# Fitting a minibinder to an anti-sigma factor antagonist

How does a small protein grip a surface that is greasy in some places and charged in others? Nonpolar groups favor burial, while polar groups pay for losing water unless they find new partners. Our target, an anti-sigma factor antagonist from Mycobacteriaceae, offers both kinds across its helices and loops. Every structure and outcome here is a model's prediction, plausible but untested by experiment.

The target sequence: MKLTLSVHSSAHAARVRVVGDLDYGTAGLLVDTVSELLRDKGTLRDLHLDFTELAFCDSAGLSSLVRIHQRASAAGMHLHLDHRTPQLDRVLNITGLLEFLTTRPSAQESAESGASAESGESDIG

The starting binder, a helical protein of 93 residues: SKLFENLSEEEKSQLAFMLPAALLAVEAKSRHEFVEELVKFLQMDLEEQIKYVEENYEKFLEEYPSEESIKKFKKLFKKYAKAFGVPYYYIFN

Predicted starting complex, target first:
């Protein structure tokens, strides 16, 4: 089992750097670490998982990301999956989980239409 | 089911994911439906996932799916297994 986590937080955002293997033997550590963050930092609005040094992620790793998303959403936070490796990005896109895992909490429905429409592609504001 | 016998916990977890991911991808009528069902599955613990797979995979085989559905399932299973770096010989040896 080899997973190292580094946590850096501010008033409204936390970043967890995920180093090593996110698999059946290690996924629990990530979930536990995030859960403690959520309990200790009730003002967080954004949670970033940084995968720059992610070496491996299997289906247990994916299950942990779904569980983290559920807990972040329940706490009203937006989950971000930063610096995804090409393989992780491919798997998340093939399964459609990337959109699900990075969607703003459902309690803010207007965000999903506003964010996806993005008026940034056009001059519509 | 013999699918999970003699497997490590990691191997059970991988097989438990690959089967329903491929099955759902064959049968879902939309990407939204696929993601909803996959998310429900991913929220189960390993024992629940194994039970789900045993019941649904054997039912899929027993209901005599079309040759096209079986071919699509095998192709998707291999695609997911390759993406996760998991041996796919569990099904096709």
């Amino acid at each position: 089992m080899k997973l190292t986590l580094s946590v850096h937080s501010s008033a409204h955002a936390a970043r967890v750097r995920v180093v090593g293997d996110l698999d059946y033997g290690t996924a629990g550590l990530l979930v536990d670490t995030v859960s403690e963050l959520l309990r200790d930092k009730g003002t967080l609005r954004d949670l970033h998982l940084d995968f720059t040094e992610l070496a491996f992620c299997d289906s247990a790793g994916l299950s942990s990301l779904v569980r983290i998303h559920q807990r972040a959403s329940a706490a009203g936070m937006h989950l971000h999956l930063d610096h995804r490796t090409p393989q992780l990005d491919r798997v998340l896109n093939i399964t459609g989980l990337l959109e699900f895992l990075t969607t703003r909490p459902s309690a803010q429905e207007s965000a999903e239409s506003g964010a996806s429409a993005e008026s940034g592609e056009s001059d519509i504001g | 089911s013999k699918l999970f016998e003699n497997l490590s916990e990691e191997e059970k977890s991988q097989l438990a994911f690959m089967l329903p991911a491929a099955l759902l991808a064959v049968e879902a009528k939309s990407r939204h439906e696929f993601v909803e069902e996959l998310v429900k599955f991913l929220q189960m613990d390993l024992e629940e996932q194994i039970k789900y797979v045993e019941e649904n995979y054997e039912k899929f085989l027993e209901e005599y799916p079309s040759e096209e559905s079986i071919k699509k399932f095998k192709k998707l299973f291999k695609k997911y297994a390759k993406a996760f770096g998991v041996p796919y010989y569990y099904i096709f040896n």

Each candidate makes replacements in the incumbent, the best binder so far, and is compared with it.

## The helices facing the target

Are Q14H and F17L in helix 1, with R31F in helix 2, harmful or helpful? Very harmful, the model predicts. Originally Q14 grazes target D58 and S59, F17 rests against S59 and L62, and R31 hydrogen-bonds to the backbone of target N93. Phenylalanine cannot make that bond, but the candidate has no reliable pose, and we cannot apportion blame.

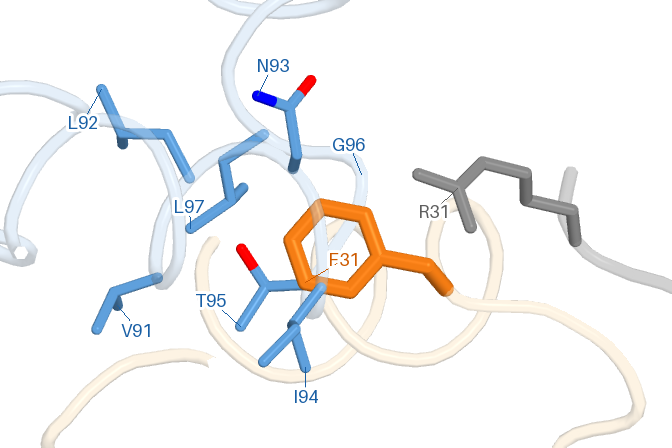
R31F overlaid on the incumbent's pose near target N93, with the old side chain gray, the new one orange and target residues blue. Here and below, any dashes link polar atoms that lie close in one sampled model; the discussion ignores those that don't recur across predictions.

Does binding improve with E10A in helix 1 and A83G and F84S in helix 4? No, predicted binding declines sharply. E10 lies against target Y24 near D23, A83 brushes V91, and F84 covers D58, S59, L62 and V91. The candidate cannot be placed with confidence; losing the broad ring is one plausible cause.

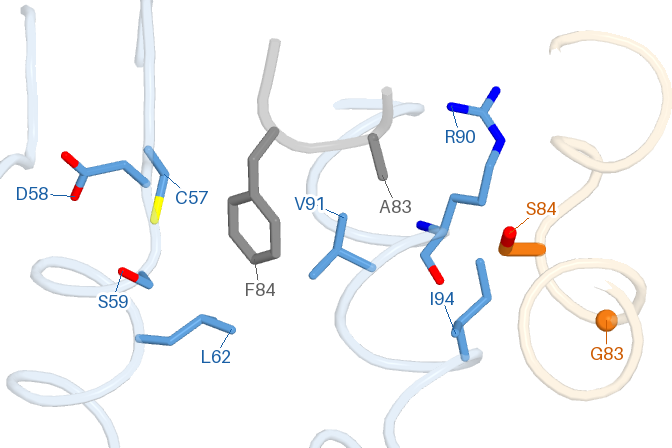
F84S and A83G overlaid on the incumbent's pose beside target D58, S59, L62 and V91.

How does R31E alone change affinity? It probably lowers it greatly, and no dependable pose emerges. Arginine can donate a hydrogen bond to the backbone of target N93. Glutamate is shorter, oppositely charged and normally only an acceptor, which may explain the loss.

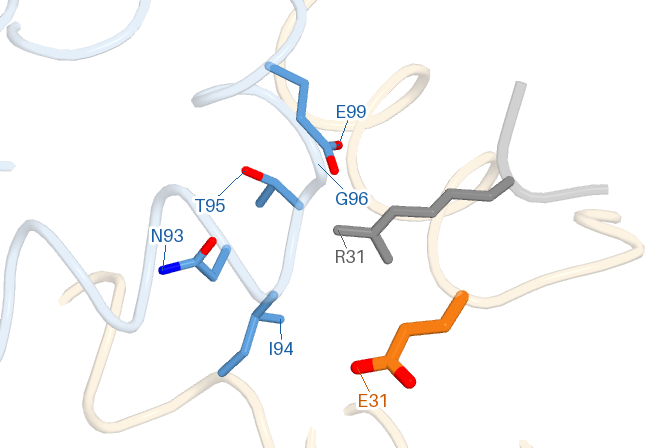
R31E overlaid on the incumbent's pose near target N93 and E99.

True or false: Y80F, in helix 4, would favor binding? True, by prediction. Both rings sit against target I94 and T95, so removing the hydroxyl may spare a polar group an awkward burial. The gain comes even though binder E10 nears the like-charged target D58 and binder L38 leaves L97. This candidate becomes the incumbent.

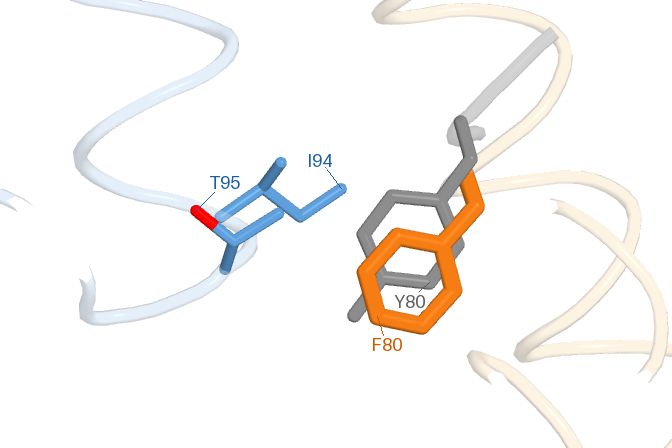
Y80F beside target I94 and T95.

Do S13D and Q14M in helix 1, with S66T in a binder loop, strengthen or weaken the complex? They weaken it markedly in the model. S13 touches target Y24 and makes a backbone hydrogen bond with S59, while Q14 leans on D58. Neither replacement keeps a steady contact, and binder E9 also loses Y24, suggesting that helix 1 loosens. Binder position 66 stays clear of the target.

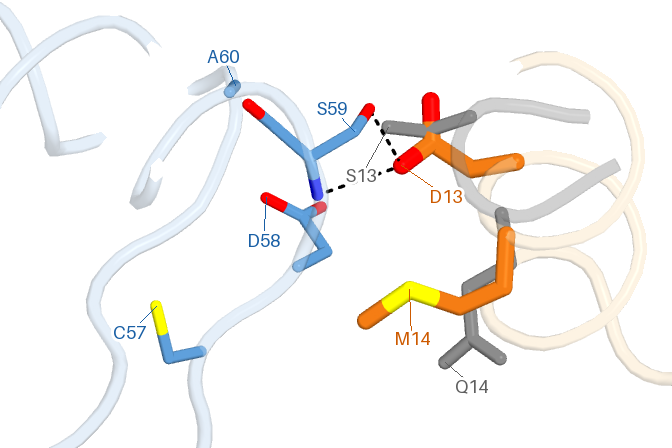
Q14M and S13D near target D58 and S59, with the incumbent overlaid on the new pose.

Is F17E harmful or helpful? Severely harmful, the prediction says. This helix 1 ring lies against target S59, and with glutamate there the pose becomes uncertain. Presumably a charge is costly where a nonpolar face was sheltered.

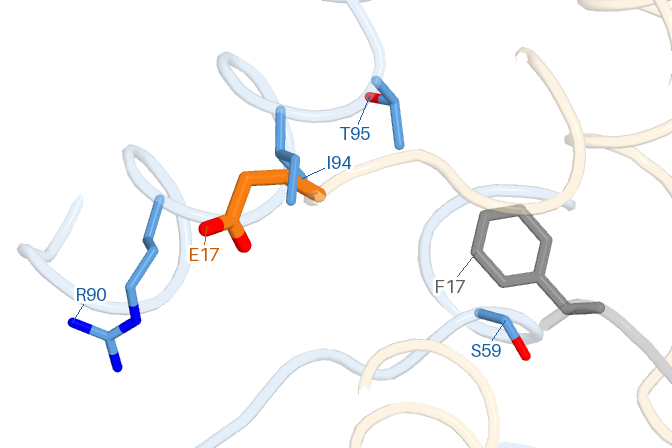
F17E overlaid on the incumbent's pose near target S59, I94 and T95.

## Helix 2 and its neighbors

Is binding better with F34Q and L42N in helix 2 and F84N in helix 4? No, it is predicted to be far poorer, with no trustworthy pose. F34 meets target T95, L42 meets S63 and V66, and F84 spans the patch around L62 and V91. The amides probably offer too little nonpolar surface, though their effects cannot be separated.

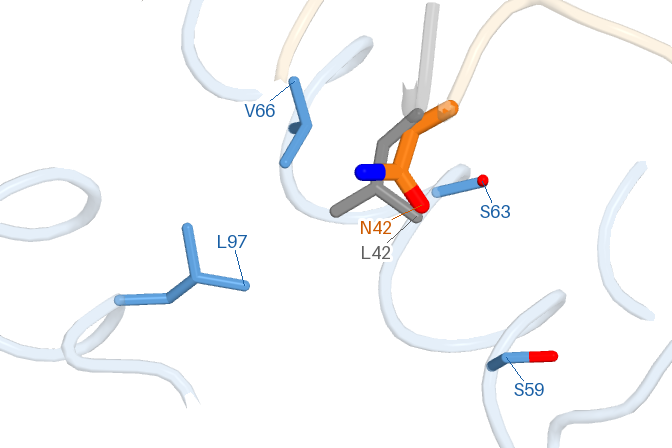
L42N overlaid on the incumbent's pose beside target S63, V66 and L97.

What do R31K, F34Y and L38P, all in helix 2, do to affinity? They probably cut it steeply. The incumbent bonds to target N93 through R31 and presses F34 and L38 against T95; the candidate finds no convincing placement. Proline disrupts helices and is a natural suspect, but the other replacements may contribute.

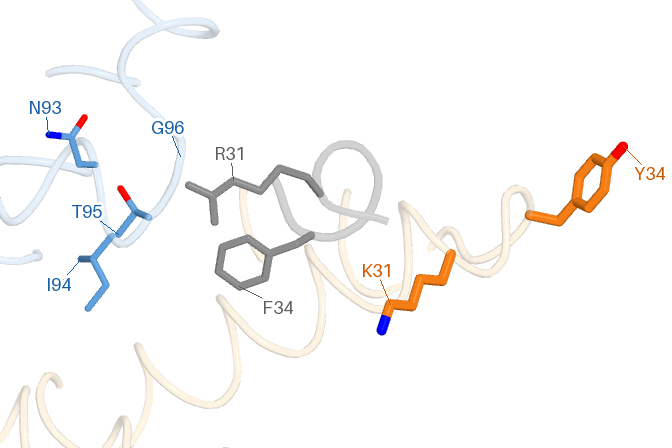
F34Y and R31K overlaid on the incumbent's pose near target N93 and T95.

True or false: E10S and L24M in helix 1, with Q43L in helix 2, would favor binding? True, the model says. E10 sits near the target's acidic D23 and D58, whereas neutral serine merely skims D58, plausibly easing repulsion. Q43 touches target V66; leucine also reaches R67 and Q70 and makes a backbone hydrogen bond with R67, as binder M44 loses its own. Binder position 24 has no steady contact either way. The credit cannot be divided, and all three enter the incumbent.

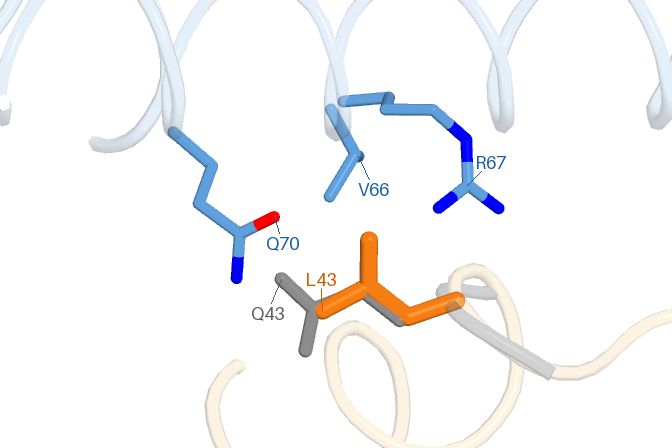
Q43L beside target V66, R67 and Q70.

Do F17M, V39A and F84E, in helices 1, 2 and 4, strengthen or weaken the complex? They are expected to weaken it greatly, and the pose is unreliable. The original side chains cover target S59, F100 and the L62 and V91 patch, respectively. Trimming V39 removes nonpolar surface, and E84 could put a charge beside target D58.

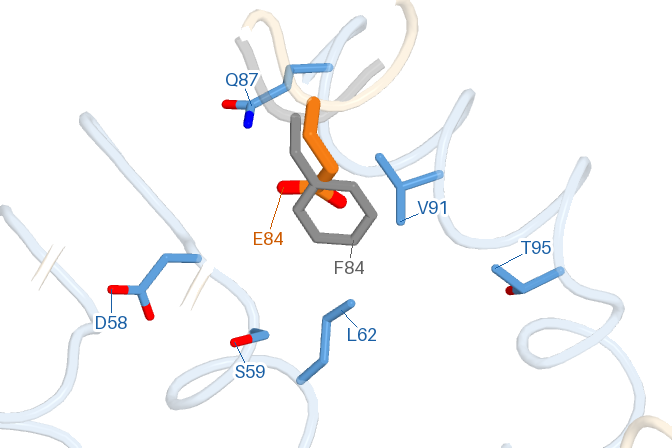
F84E shown with target D58, S59, L62 and V91.

## Helix 1 and the rim of the site

Is S13F harmful or helpful? Harmful, apparently, for predicted binding. Both serine and phenylalanine touch target Y24, so the larger ring finds no new partner. The contacts do not explain the decline, though crowding is possible.

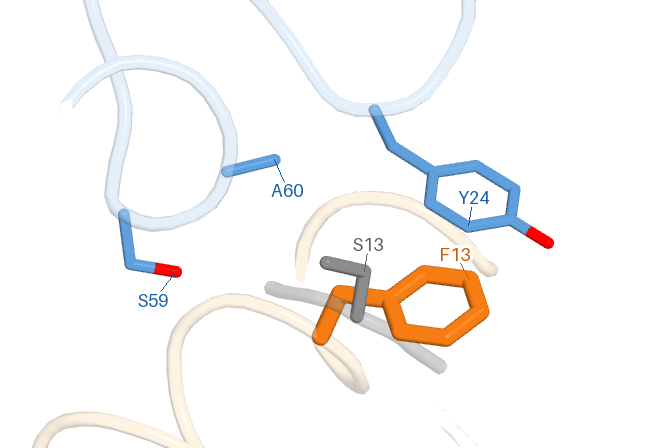
S13F near target Y24, S59 and A60.

Does binding improve with E9D and L19I in helix 1 and Y88F in helix 5? Yes, predicted binding improves. The shorter D9 still meets target Y24, and binder positions 19 and 88 have no steady target contact before or after. Binder Q14 even stops leaning on target D58, and F84 on T95, so the contacts leave this gain unexplained. The incumbent takes all three.

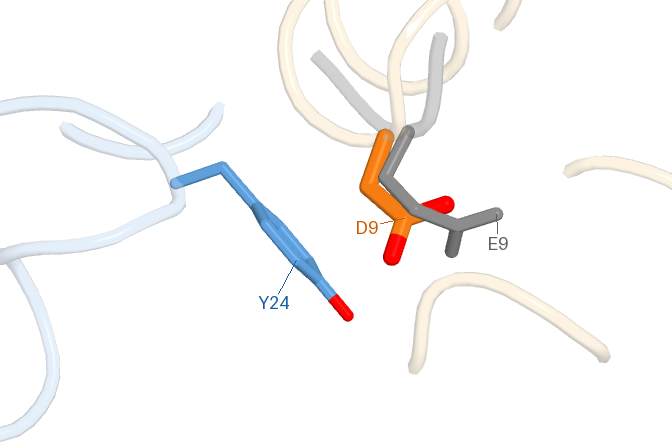
E9D beside target Y24.

How do Q14M, E36R and Y90E change affinity? They probably leave it about unchanged. Q14 now hydrogen-bonds to the backbone of target S59; methionine simply rests against that residue, perhaps an even trade. Binder positions 36, in helix 2, and 90, in helix 5, remain out of contact. The incumbent stays.

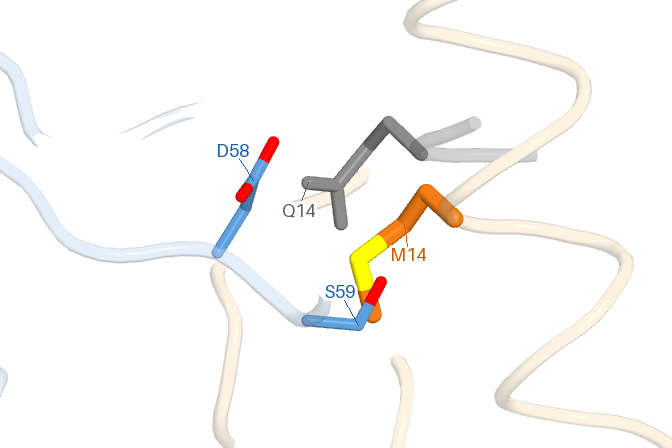
Q14M beside target D58 and S59.

True or false: S13D and M18L in helix 1, with D45S in a binder loop, would favor binding? False; they are predicted to disfavor it. In place of serine's backbone bond with target S59, D13 touches Y24 and hydrogen-bonds to S59 and the A60 backbone. Binder position 18 stays out of contact, and position 45 loses its faint touch on target R67. New bonds may not repay the cost of dehydrating a charge, although D13 is not tested alone.

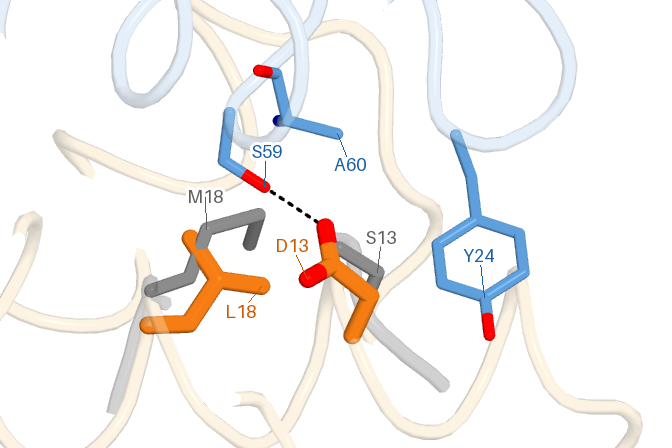
S13D and M18L shown with target Y24, S59 and A60.

## Around the target's nonpolar patches

Does F34H, in helix 2, strengthen or weaken the complex? Neither, as modelled. Phenylalanine lies against target T95 and histidine only grazes it, while binder L42 gains contact with L62. Close packing at position 34 seems dispensable here, but the incumbent is retained.

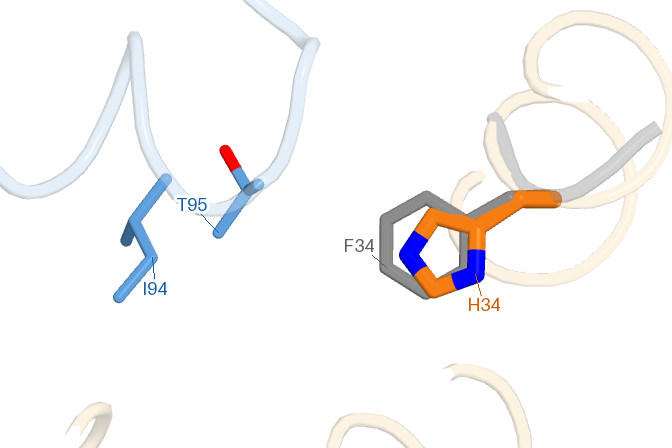
F34H beside target I94 and T95.

Are S13F, D45E and A83E harmful or helpful? Very harmful, by prediction. F13 keeps the backbone bond with target S59 and adds Y24, while the loop residue E45 loses touch with R67. In helix 4, A83 sits against target I94; glutamate instead meets R90 and V91, with a salt bridge to R90 and a backbone bond with Q87. These attractive contacts do not explain the loss, though S13F is already unfavorable alone.

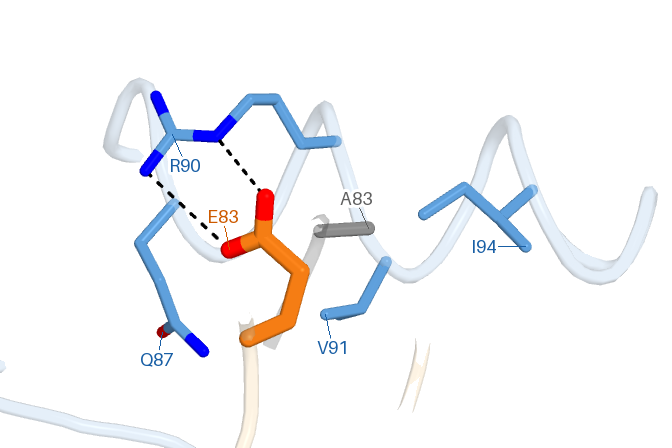
A83E among target Q87, R90, V91 and I94.

Is binding improved by L42Y, L46F and F80V, in helices 2, 3 and 4? No, the model has it falling steeply. Y42 keeps leucine's contacts with target S63 and V66 and adds L62 and L97, while F46, like leucine, meets Y24. However, V80 loses target I94, and binder S13 loses its bond with S59. Extra bulk in one place may unseat another, or the missing ring may be responsible.

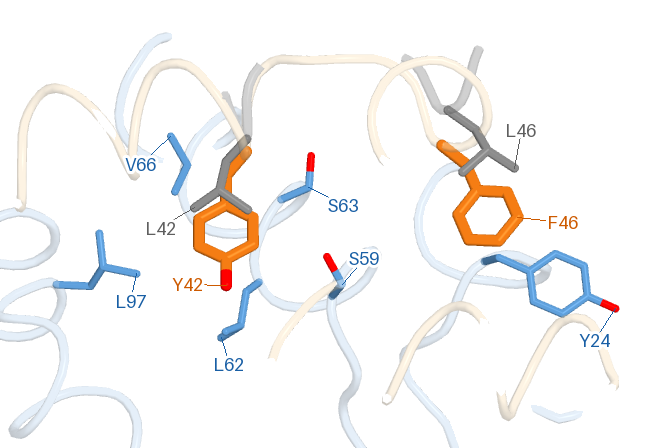
L42Y and L46F shown with target Y24, L62, S63, V66 and L97.

How does Q14M alone change affinity? It probably makes little difference. Methionine gives up the hydrogen bond to the target S59 backbone and settles against D58 and S59. This helix 1 position apparently accepts either arrangement, and the incumbent keeps glutamine.

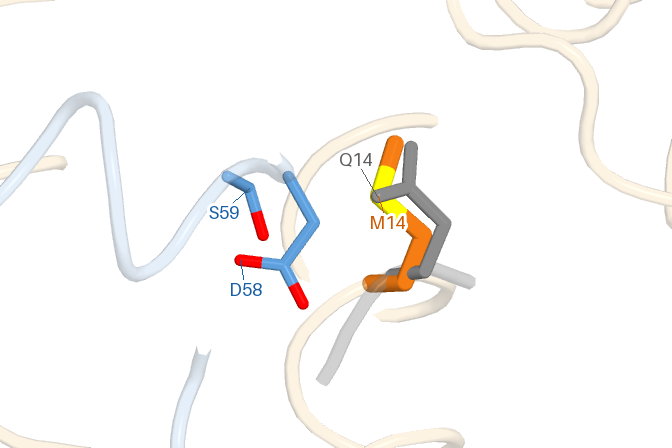
Q14M next to target D58 and S59.

## What the target asks of a binder

The best design carries E9D, E10S, L19I, L24M, Q43L, Y80F and Y88F. It is predicted to bind far better than the starting binder, through a confidently modelled interface.

Its sequence: SKLFENLSDSEKSQLAFMIPAALMAVEAKSRHEFVEELVKFLLMDLEEQIKYVEENYEKFLEEYPSEESIKKFKKLFKKFAKAFGVPFYYIFN

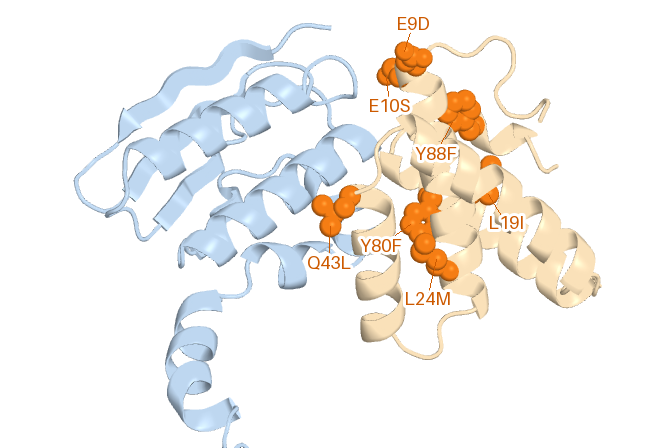
The final complex, with the target pale blue, the binder pale orange and side chains that differ from the start as orange spheres.

The predictions favor a largely nonpolar binder face. Helix 2 lays V35 and V39 against target F100, L38 against T95, and L42 and L43 against V66. Binder F17 covers target S59 and T95, F80 and A83 meet I94, and F84 spans the L62 and V91 patch. Single replacements support phenylalanine over glutamate at 17 and over tyrosine at 80; the case for the rest relies on contacts and grouped changes.

At the rim, they favor a small serine at binder position 13 and, less certainly, a neutral residue at 10 near the target's aspartates, with D9 and L46 against target Y24. Arginine at 31 is worth keeping, although it has no steady contact in the final model. Position 14 tolerates methionine, and 34 tolerates histidine.

They argue against glutamate at 17 or 31 and phenylalanine at 13, and more tentatively against polar replacements at 84 or proline within helix 2. An added hydrogen bond or salt bridge does not by itself promise better predicted binding.